# A minibinder on the loops and strand of a phenylacetic acid degradation protein

The surface covered by this 75-residue minibinder combined a long loop near the target's N-terminus, a β-strand and neighbouring loops. The target was a phenylacetic acid degradation protein from Burkholderiales, possibly a single domain of it. All structures and changes in binding described here were computed, not measured.

Target sequence: MTSTHPASPSAPDAISYFGIEVPFMQHIGLRPLRMDNDSCHTLLAMRPDLVNSRGDIHGGTLMSAFDFTLSGAARAHDPQRLGVITVDMTTHFYEPARTDLTVIGRCTRRGKSLAFCEGEIVDAAGTVVAVARAVFKLVARQPA

Starting binder: MSAKEERRKKILKLLKKYADEVKEDDEGTLTAYLTKKAAEEAGLDSLNSDPEMKGVAVVQKDDKDGVTVRVIFFN

This is the structural model for those sequences.
């Protein structure tokens, strides 16, 4: 067994995740791309240490990328003041995920303290490999 | 100069190169309007994953032929 190059939390080359440090997202190699007031896009780079026994990117990794990206969309209107708590998320896996993946999140509705989001993951060929819907509780951001 | 002040100066210089006016609010957020071509040439999307841009979020909103950009500096 050989451990390949996992991202190290708090490494000197750690990147910003839209202004904050998120060691687990660094660990899985998620790359922030774009934040709009109601949307968030990230990239999940394909790496062999992300795959399950079938050679597909593990479903738990896809759910983790969804959780970050959709929560980013939920707080995108006020990211310096808002954090989130995931209330629930449902993911449907349509196709095997075997390439770099674009993760797309969109906040479709905000109430007083809840944000409703949906998202999709698209592979390098343009195939939608998974979709998700989620509910987040908007809370005051806790400084690190 | 601290790393945060250096990042702020670098970003301000970048925005002023591509926009006629850069506004700053009372929390230090920089706002500018750029053409779509200027936003691409400035490389704004790459800033969100740049290791040198810790504590910085770039939020963009497309509008007709351009982009409204907010650069937010976290404490």
């Amino acid at each position: 067994m050989t451990s390949t190059h996992p991202a190290s939390p708090s490494a000197p080359d750690a990147i910003s995740y839209f202004g904050i440090e998120v060691p687990f997202m660094q660990h899985i190699g998620l790359r922030p791309l774009r934040m709009d007031n109601d949307s968030c896009h990230t990239l999940l780079a394909m790496r062999p240490d992300l795959v399950n026994s079938r050679g597909d990117i593990h479903g738990g990794t896809l759910m983790s990328a969804f959780d970050f990206t959709l929560s980013g969309a939920a707080r995108a209107h006020d990211p310096q003041r808002l954090g989130v708590i995931t209330v629930d998320m449902t993911t449907h896996f349509y196709e095997p995920a075997r390439t770099d993946l674009t993760v797309i999140g969109r906040c479709t509705r905000r109430g007083k303290s809840l944000a409703f989001c949906e998202g999709e993951i698209v592979d390098a060929a343009g195939t939608v490999v998974a979709v998700a819907r989620a509910v987040f509780k908007l809370v005051a951001r806790q400084p690190a | 100069m601290s790393a945060k002040e250096e990042r702020r100066k670098k970003i301000l210089k970048l925005l002023k190169k591509y926009a006629d006016e850069v506004k700053e609010d009372d929390e230090g957020t920089l706002t500018a309007y750029l053409t779509k071509k200027a936003a691409e040439e400035a490389g704004l999307d790459s800033l969100n994953s740049d290791p040198e841009m810790k504590g910085v979020a770039v939020v963009q909103k497309d509008d007709k032929d351009g982009v409204t950009v907010r650069v937010i500096f976290f404490n």

Each round made one edit to the current lead, which at first was the starting binder.

## The third helix, third strand and connecting loop

Round 1 tested N48D in the binder's third helix, where the asparagine lay against target F18. Predicted affinity decreased sharply. The variant could not be placed reliably on the target, so its contacts were unknown. Aspartate is about the size of asparagine, which suggests that a negative charge was costly beside the aromatic ring.

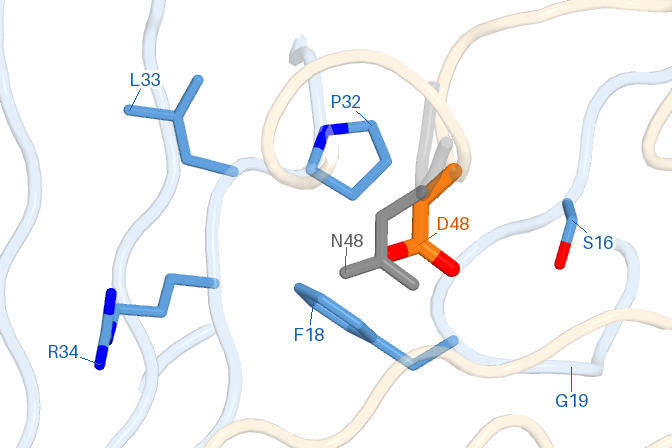
N48D near target F18 and P32, with the old side chain gray, the new one orange and target residues blue. Only one of the repeated predictions is pictured each time, with dashes for its possible hydrogen bonds; a bond that most other predictions lack is treated as absent in the text.

In round 2, V59I enlarged a third-strand valine resting on target M35 and D36. The edit was predicted to be neutral and was not kept. Isoleucine met the same residues, its extra carbon apparently adding little.

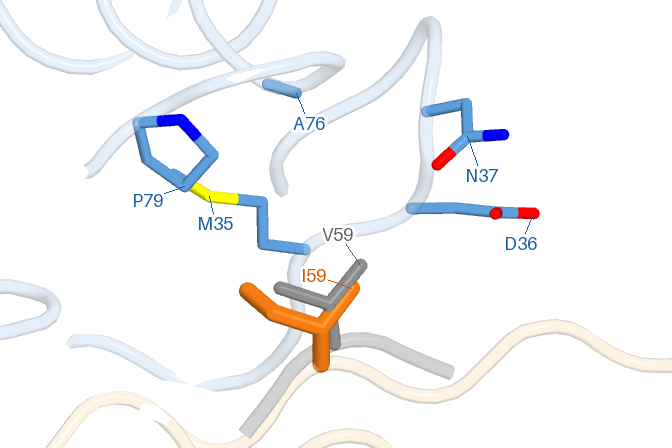
V59I with target M35, D36 and N37.

Round 3 made M53I in the connecting loop, where methionine only grazed target S16. This was predicted to diminish binding greatly, and no dependable pose emerged. So faint a contact could not explain the loss, though β-branching may have disturbed the loop's shape.

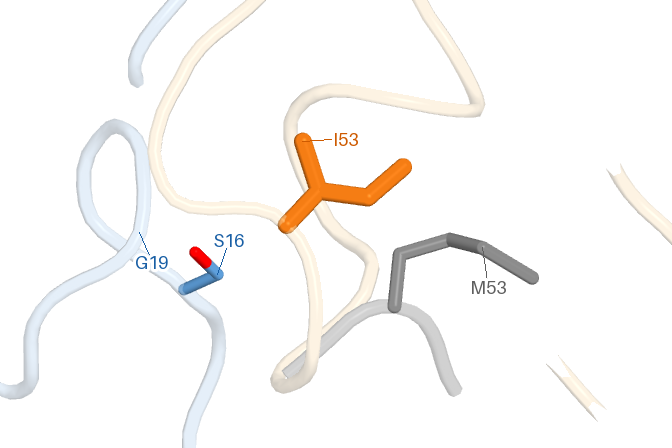
M53I overlaid on the lead's pose, with target S16 and G19.

## The binder's tail and the end of the third helix

F74S, in round 4, replaced a ring near the binder's C-terminus that touched target G19, I20, P79, Q80 and R141. Predicted affinity was essentially unchanged, and the lead stayed.

Serine merely brushed Q80 and R141. Elsewhere, binder N48, S49 and K54 formed hydrogen bonds to the backbone of target F18, S16 and A14, respectively. Binder D45 lost its salt bridge to target R34, binder V56 its hydrogen bond to S16, and binder A57 its packing on F18. The gains may have offset the losses.

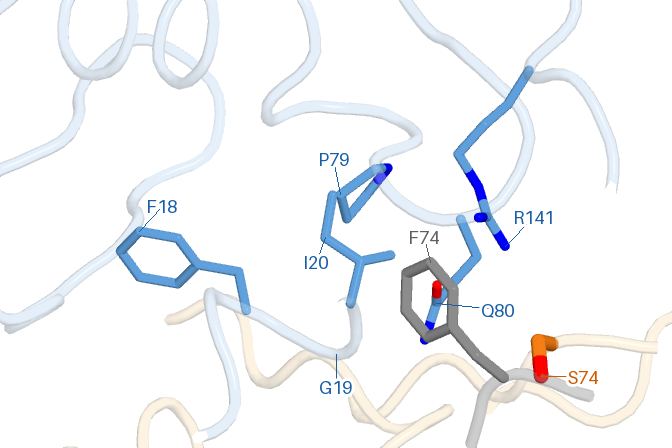
F74S with target G19, I20, P79, Q80 and R141.

Round 5 tried S49G, removing a helix side chain that sat against target R31 and P32. The prediction was again neutral, and the edit was set aside. Glycine lightly touched target I15, S16 and P32, while binder K54 gained a salt bridge to target E21. The serine hydroxyl seemed dispensable.

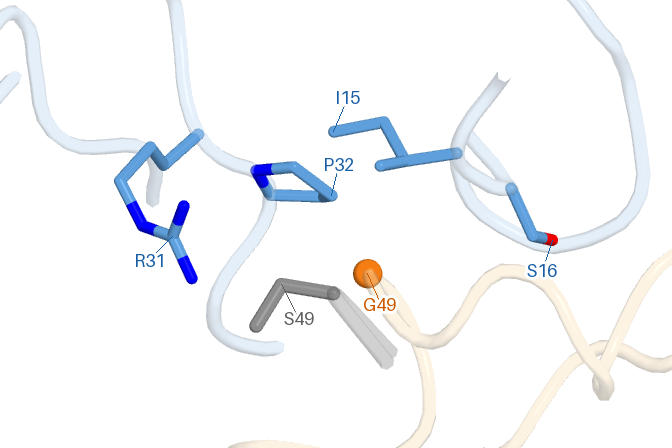
S49G with target I15, S16, R31 and P32.

Round 6 returned to the ring spanning target G19, I20, P79, Q80 and R141 with F74I. Predicted binding hardly moved, so phenylalanine remained. Isoleucine packed only on G19 and Q80. Binder N48 and G55 gained backbone hydrogen bonds to target F18 and G19, and K54 paired with E21, perhaps balancing the loss of the D45 salt bridge and the V56 bond to S16.

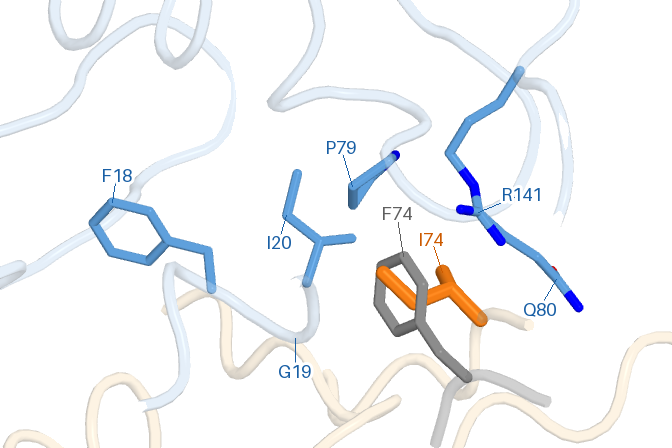
F74I with target G19, Q80 and R141.

In round 7, S49I put a larger residue in place of the serine touching target R31 and P32. Predicted affinity decreased. Isoleucine packed on target I15 and P32, and binder K54 reached E21, but binder D45 lost its salt bridge to R34. Since glycine was tolerated, the added bulk may have shifted the helix.

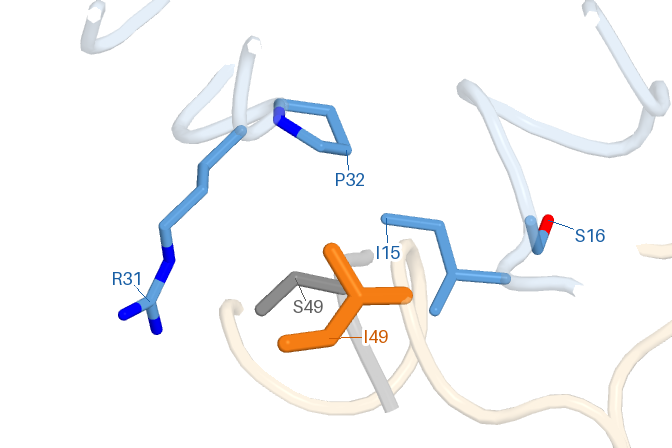
S49I with target I15, R31 and P32.

Round 8 made F74L, again replacing the ring against target G19, I20, P79, Q80 and R141. The edit was predicted to boost binding, and the variant became the current lead.

Leucine retained G19, Q80 and R141. The gains and losses elsewhere matched those of F74S, so they alone could not account for the benefit. Possibly leucine allowed the same rearrangement while keeping packing that serine gave up, including an R141 contact that isoleucine lacked.

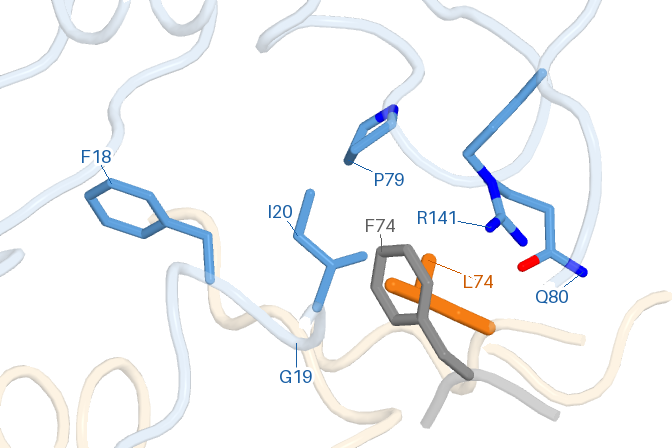
F74L with target G19, Q80 and R141.

## The fringe of the interface

Round 9 lengthened a loop residue with D50E, where the aspartate had only a glancing contact with target S16. This was predicted to be strongly deleterious.

Glutamate was just as peripheral. Binder M53, F73 and L74 gained hydrogen bonds, while binder K54 and R70 lost theirs to target A14 and H77, and D45 stopped packing on R34. These exchanges did not clearly explain so large a drop. The shorter aspartate may have supported the loop's conformation.

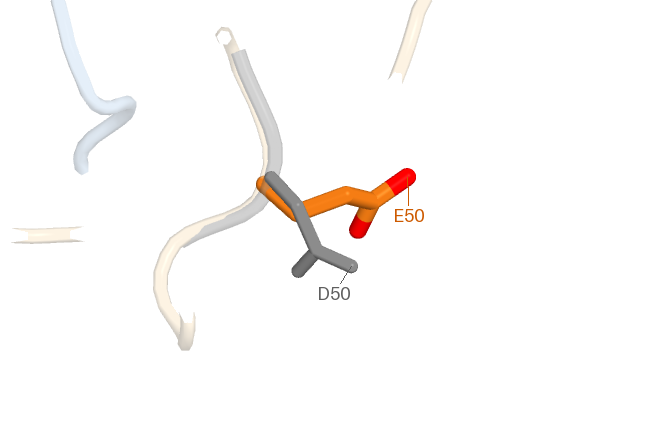
D50E, with no target residue close enough to be drawn.

In round 10, F73I replaced a fourth-strand phenylalanine that scarcely reached target Q80. Predicted affinity decreased steeply, and the complex could not be modelled with confidence. The contacts offered no explanation, but the ring may have helped hold the binder's own fold together.

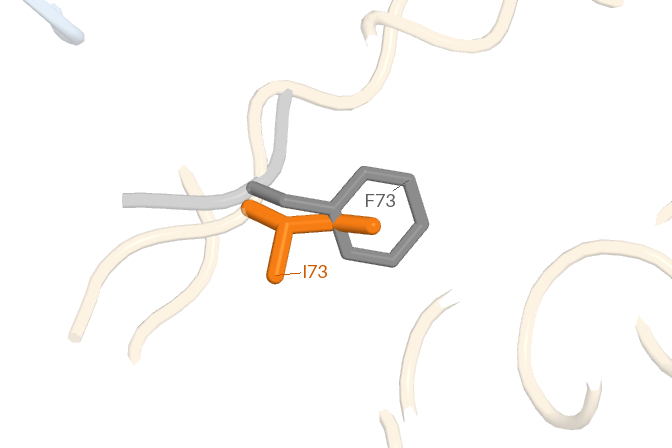
F73I overlaid on the lead's pose, with no target residue near enough to draw.

## The third strand and neighbouring helix

Round 11 introduced A57I on the third strand, where alanine fell just short of packing on target F18 and P79. It was predicted to be beneficial and joined F74L in the current lead. Isoleucine packed against both rings. Filling this hydrophobic gap with a residue well suited to strands probably outweighed the hydrogen bonds lost from binder R70 and N75 to target H77 and R141.

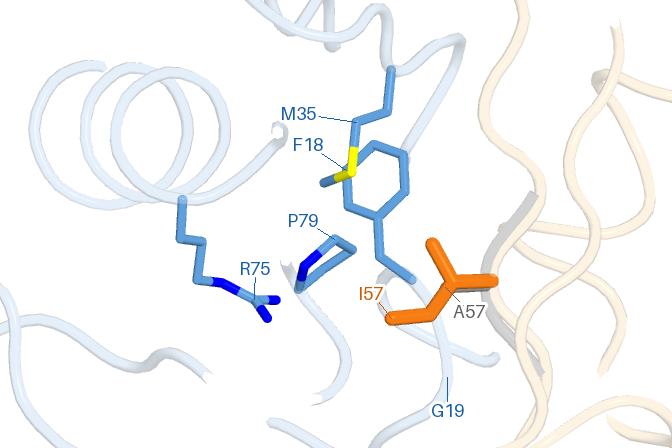
A57I with target F18, M35 and P79.

Round 12 repeated S49I in this background, where the serine touched target P32 and shared a backbone hydrogen bond with S16. Once more the edit was predicted to diminish binding. Isoleucine kept that bond and packed on target I15, R31 and P32. Binder N48 gained a hydrogen bond to S16, but binder L74 left G19. As in round 7, bulk here seemed to cost a contact elsewhere.

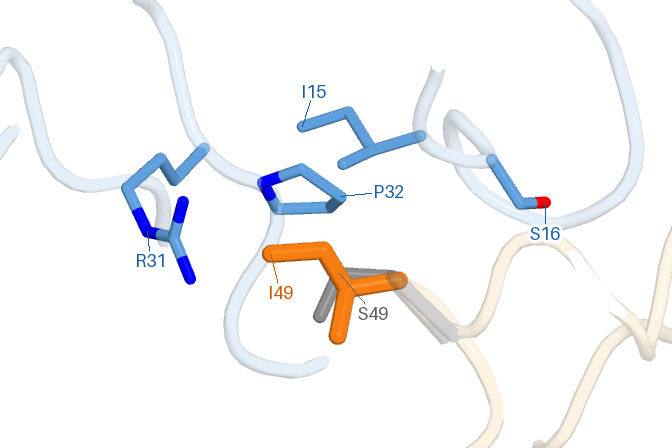
S49I with target I15, S16, R31 and P32.

K61D, in round 13, reversed the charge of a third-strand lysine lying against target D36. Predicted affinity increased, and the current lead now carried A57I/K61D/F74L.

Aspartate packed on target D36 and N37 and hydrogen-bonded to the N37 backbone. Binder Q60 and F73 also gained backbone hydrogen bonds to target R34 and Q80. The shorter side chain may have let the strand settle closer, compensating for the like charge beside D36.

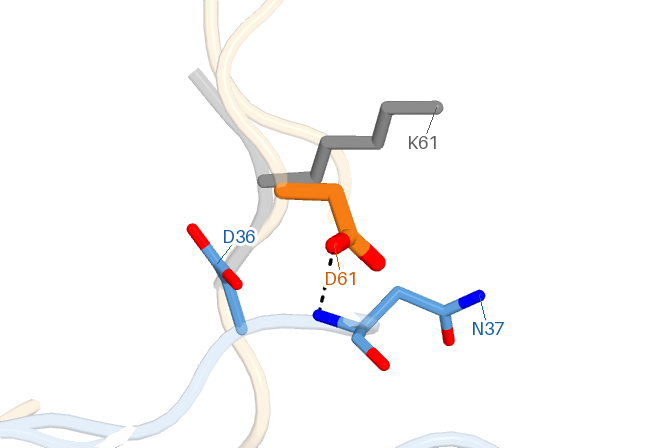
K61D with target D36 and N37.

Round 14 tested Q60P. The glutamine packed on and hydrogen-bonded to target R34, and its backbone paired with that of M35. A large decrease in affinity was predicted, with no trustworthy pose. Proline lacks an amide hydrogen and distorts strands, so it probably broke this pairing.

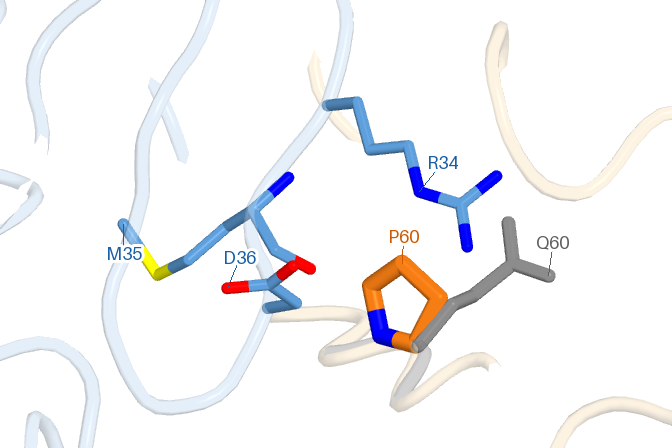
Q60P overlaid on the lead's pose, with target R34, M35 and D36.

In round 15, V56D changed a valine whose backbone was hydrogen-bonded to that of target G19. The edit was predicted to be highly deleterious. That bond survived, but binder D45 lost its packing on target L33 and R34, and binder F73 its bond to Q80. Aspartate is charged and a poor strand former, and may have unsettled the binder's sheet.

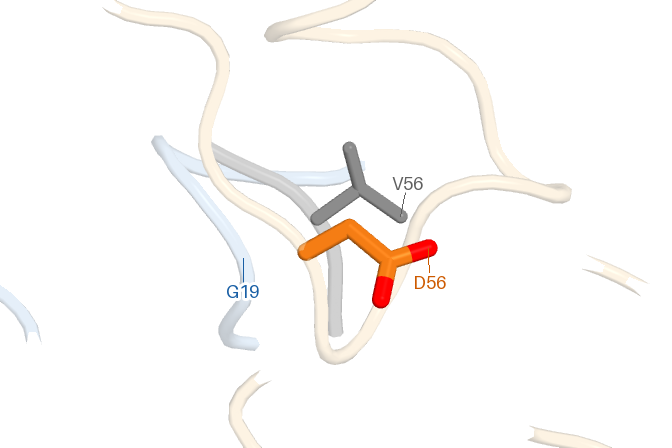
V56D with target G19.

Round 16 revisited V59I, with the valine still resting on target M35 and D36. It was predicted to be neutral, and the lead was retained. Isoleucine had the same partners. Binder N75 gained a hydrogen bond to target Q80, while D45 lost its packing on L33 and Q60 its bond to R34, apparently an even trade.

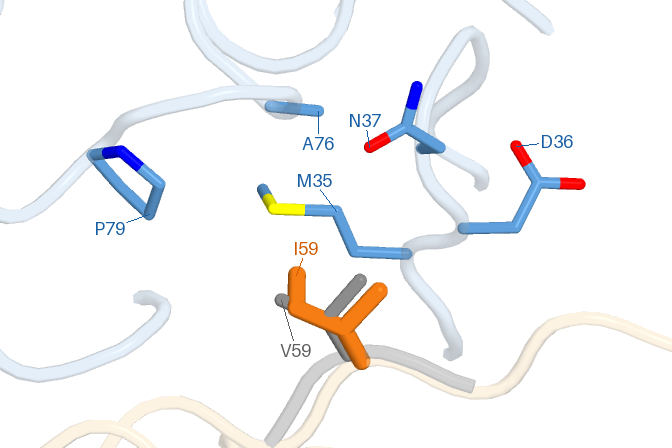
V59I with target M35, D36 and P79.

## The whole interface

The best design was the round 13 lead, A57I/K61D/F74L. Its predicted binding was far stronger than that of the starting binder, and its interface was modelled with confidence.

Final binder: MSAKEERRKKILKLLKKYADEVKEDDEGTLTAYLTKKAAEEAGLDSLNSDPEMKGVIVVQDDDKDGVTVRVIFLN

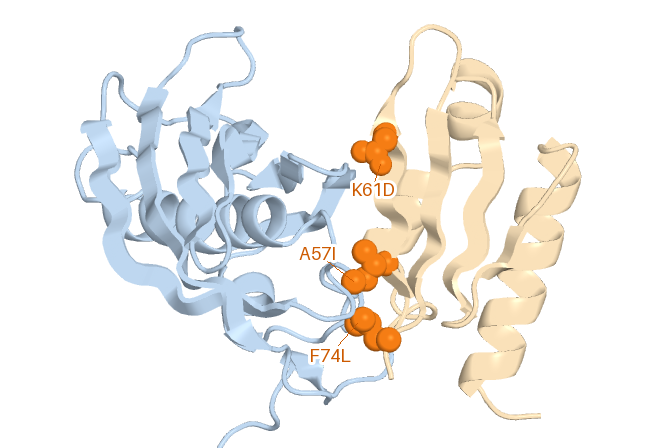
The final complex, with the target pale blue, the binder pale orange and side chains that differ from the start as orange spheres.

The predictions favored a binder that met this target backbone to backbone. Binder S49 paired with target S16, N48 with F18, G55 and V56 with G19, and Q60 with M35. Salt bridges accompanied this pairing, from binder D45 and D62 to target R34, E27 to R81, and K54 to E21, although those binder positions were never edited.

Among side chains, the predictions preferred isoleucine to alanine at binder position 57, against target F18 and P79, and leucine at 74, beside G19 and R141. At 61, aspartate reaching the N37 backbone was favored over lysine despite the nearby D36. Position 59 accepted valine or isoleucine, while 49 suited a small serine or glycine.

The edits to avoid, by these predictions, were aspartate at 48 or 56, isoleucine at 49 and proline at 60. Binder D50, M53 and F73 were also best left alone, since replacing them was predicted to be very costly even though they made little contact with the target.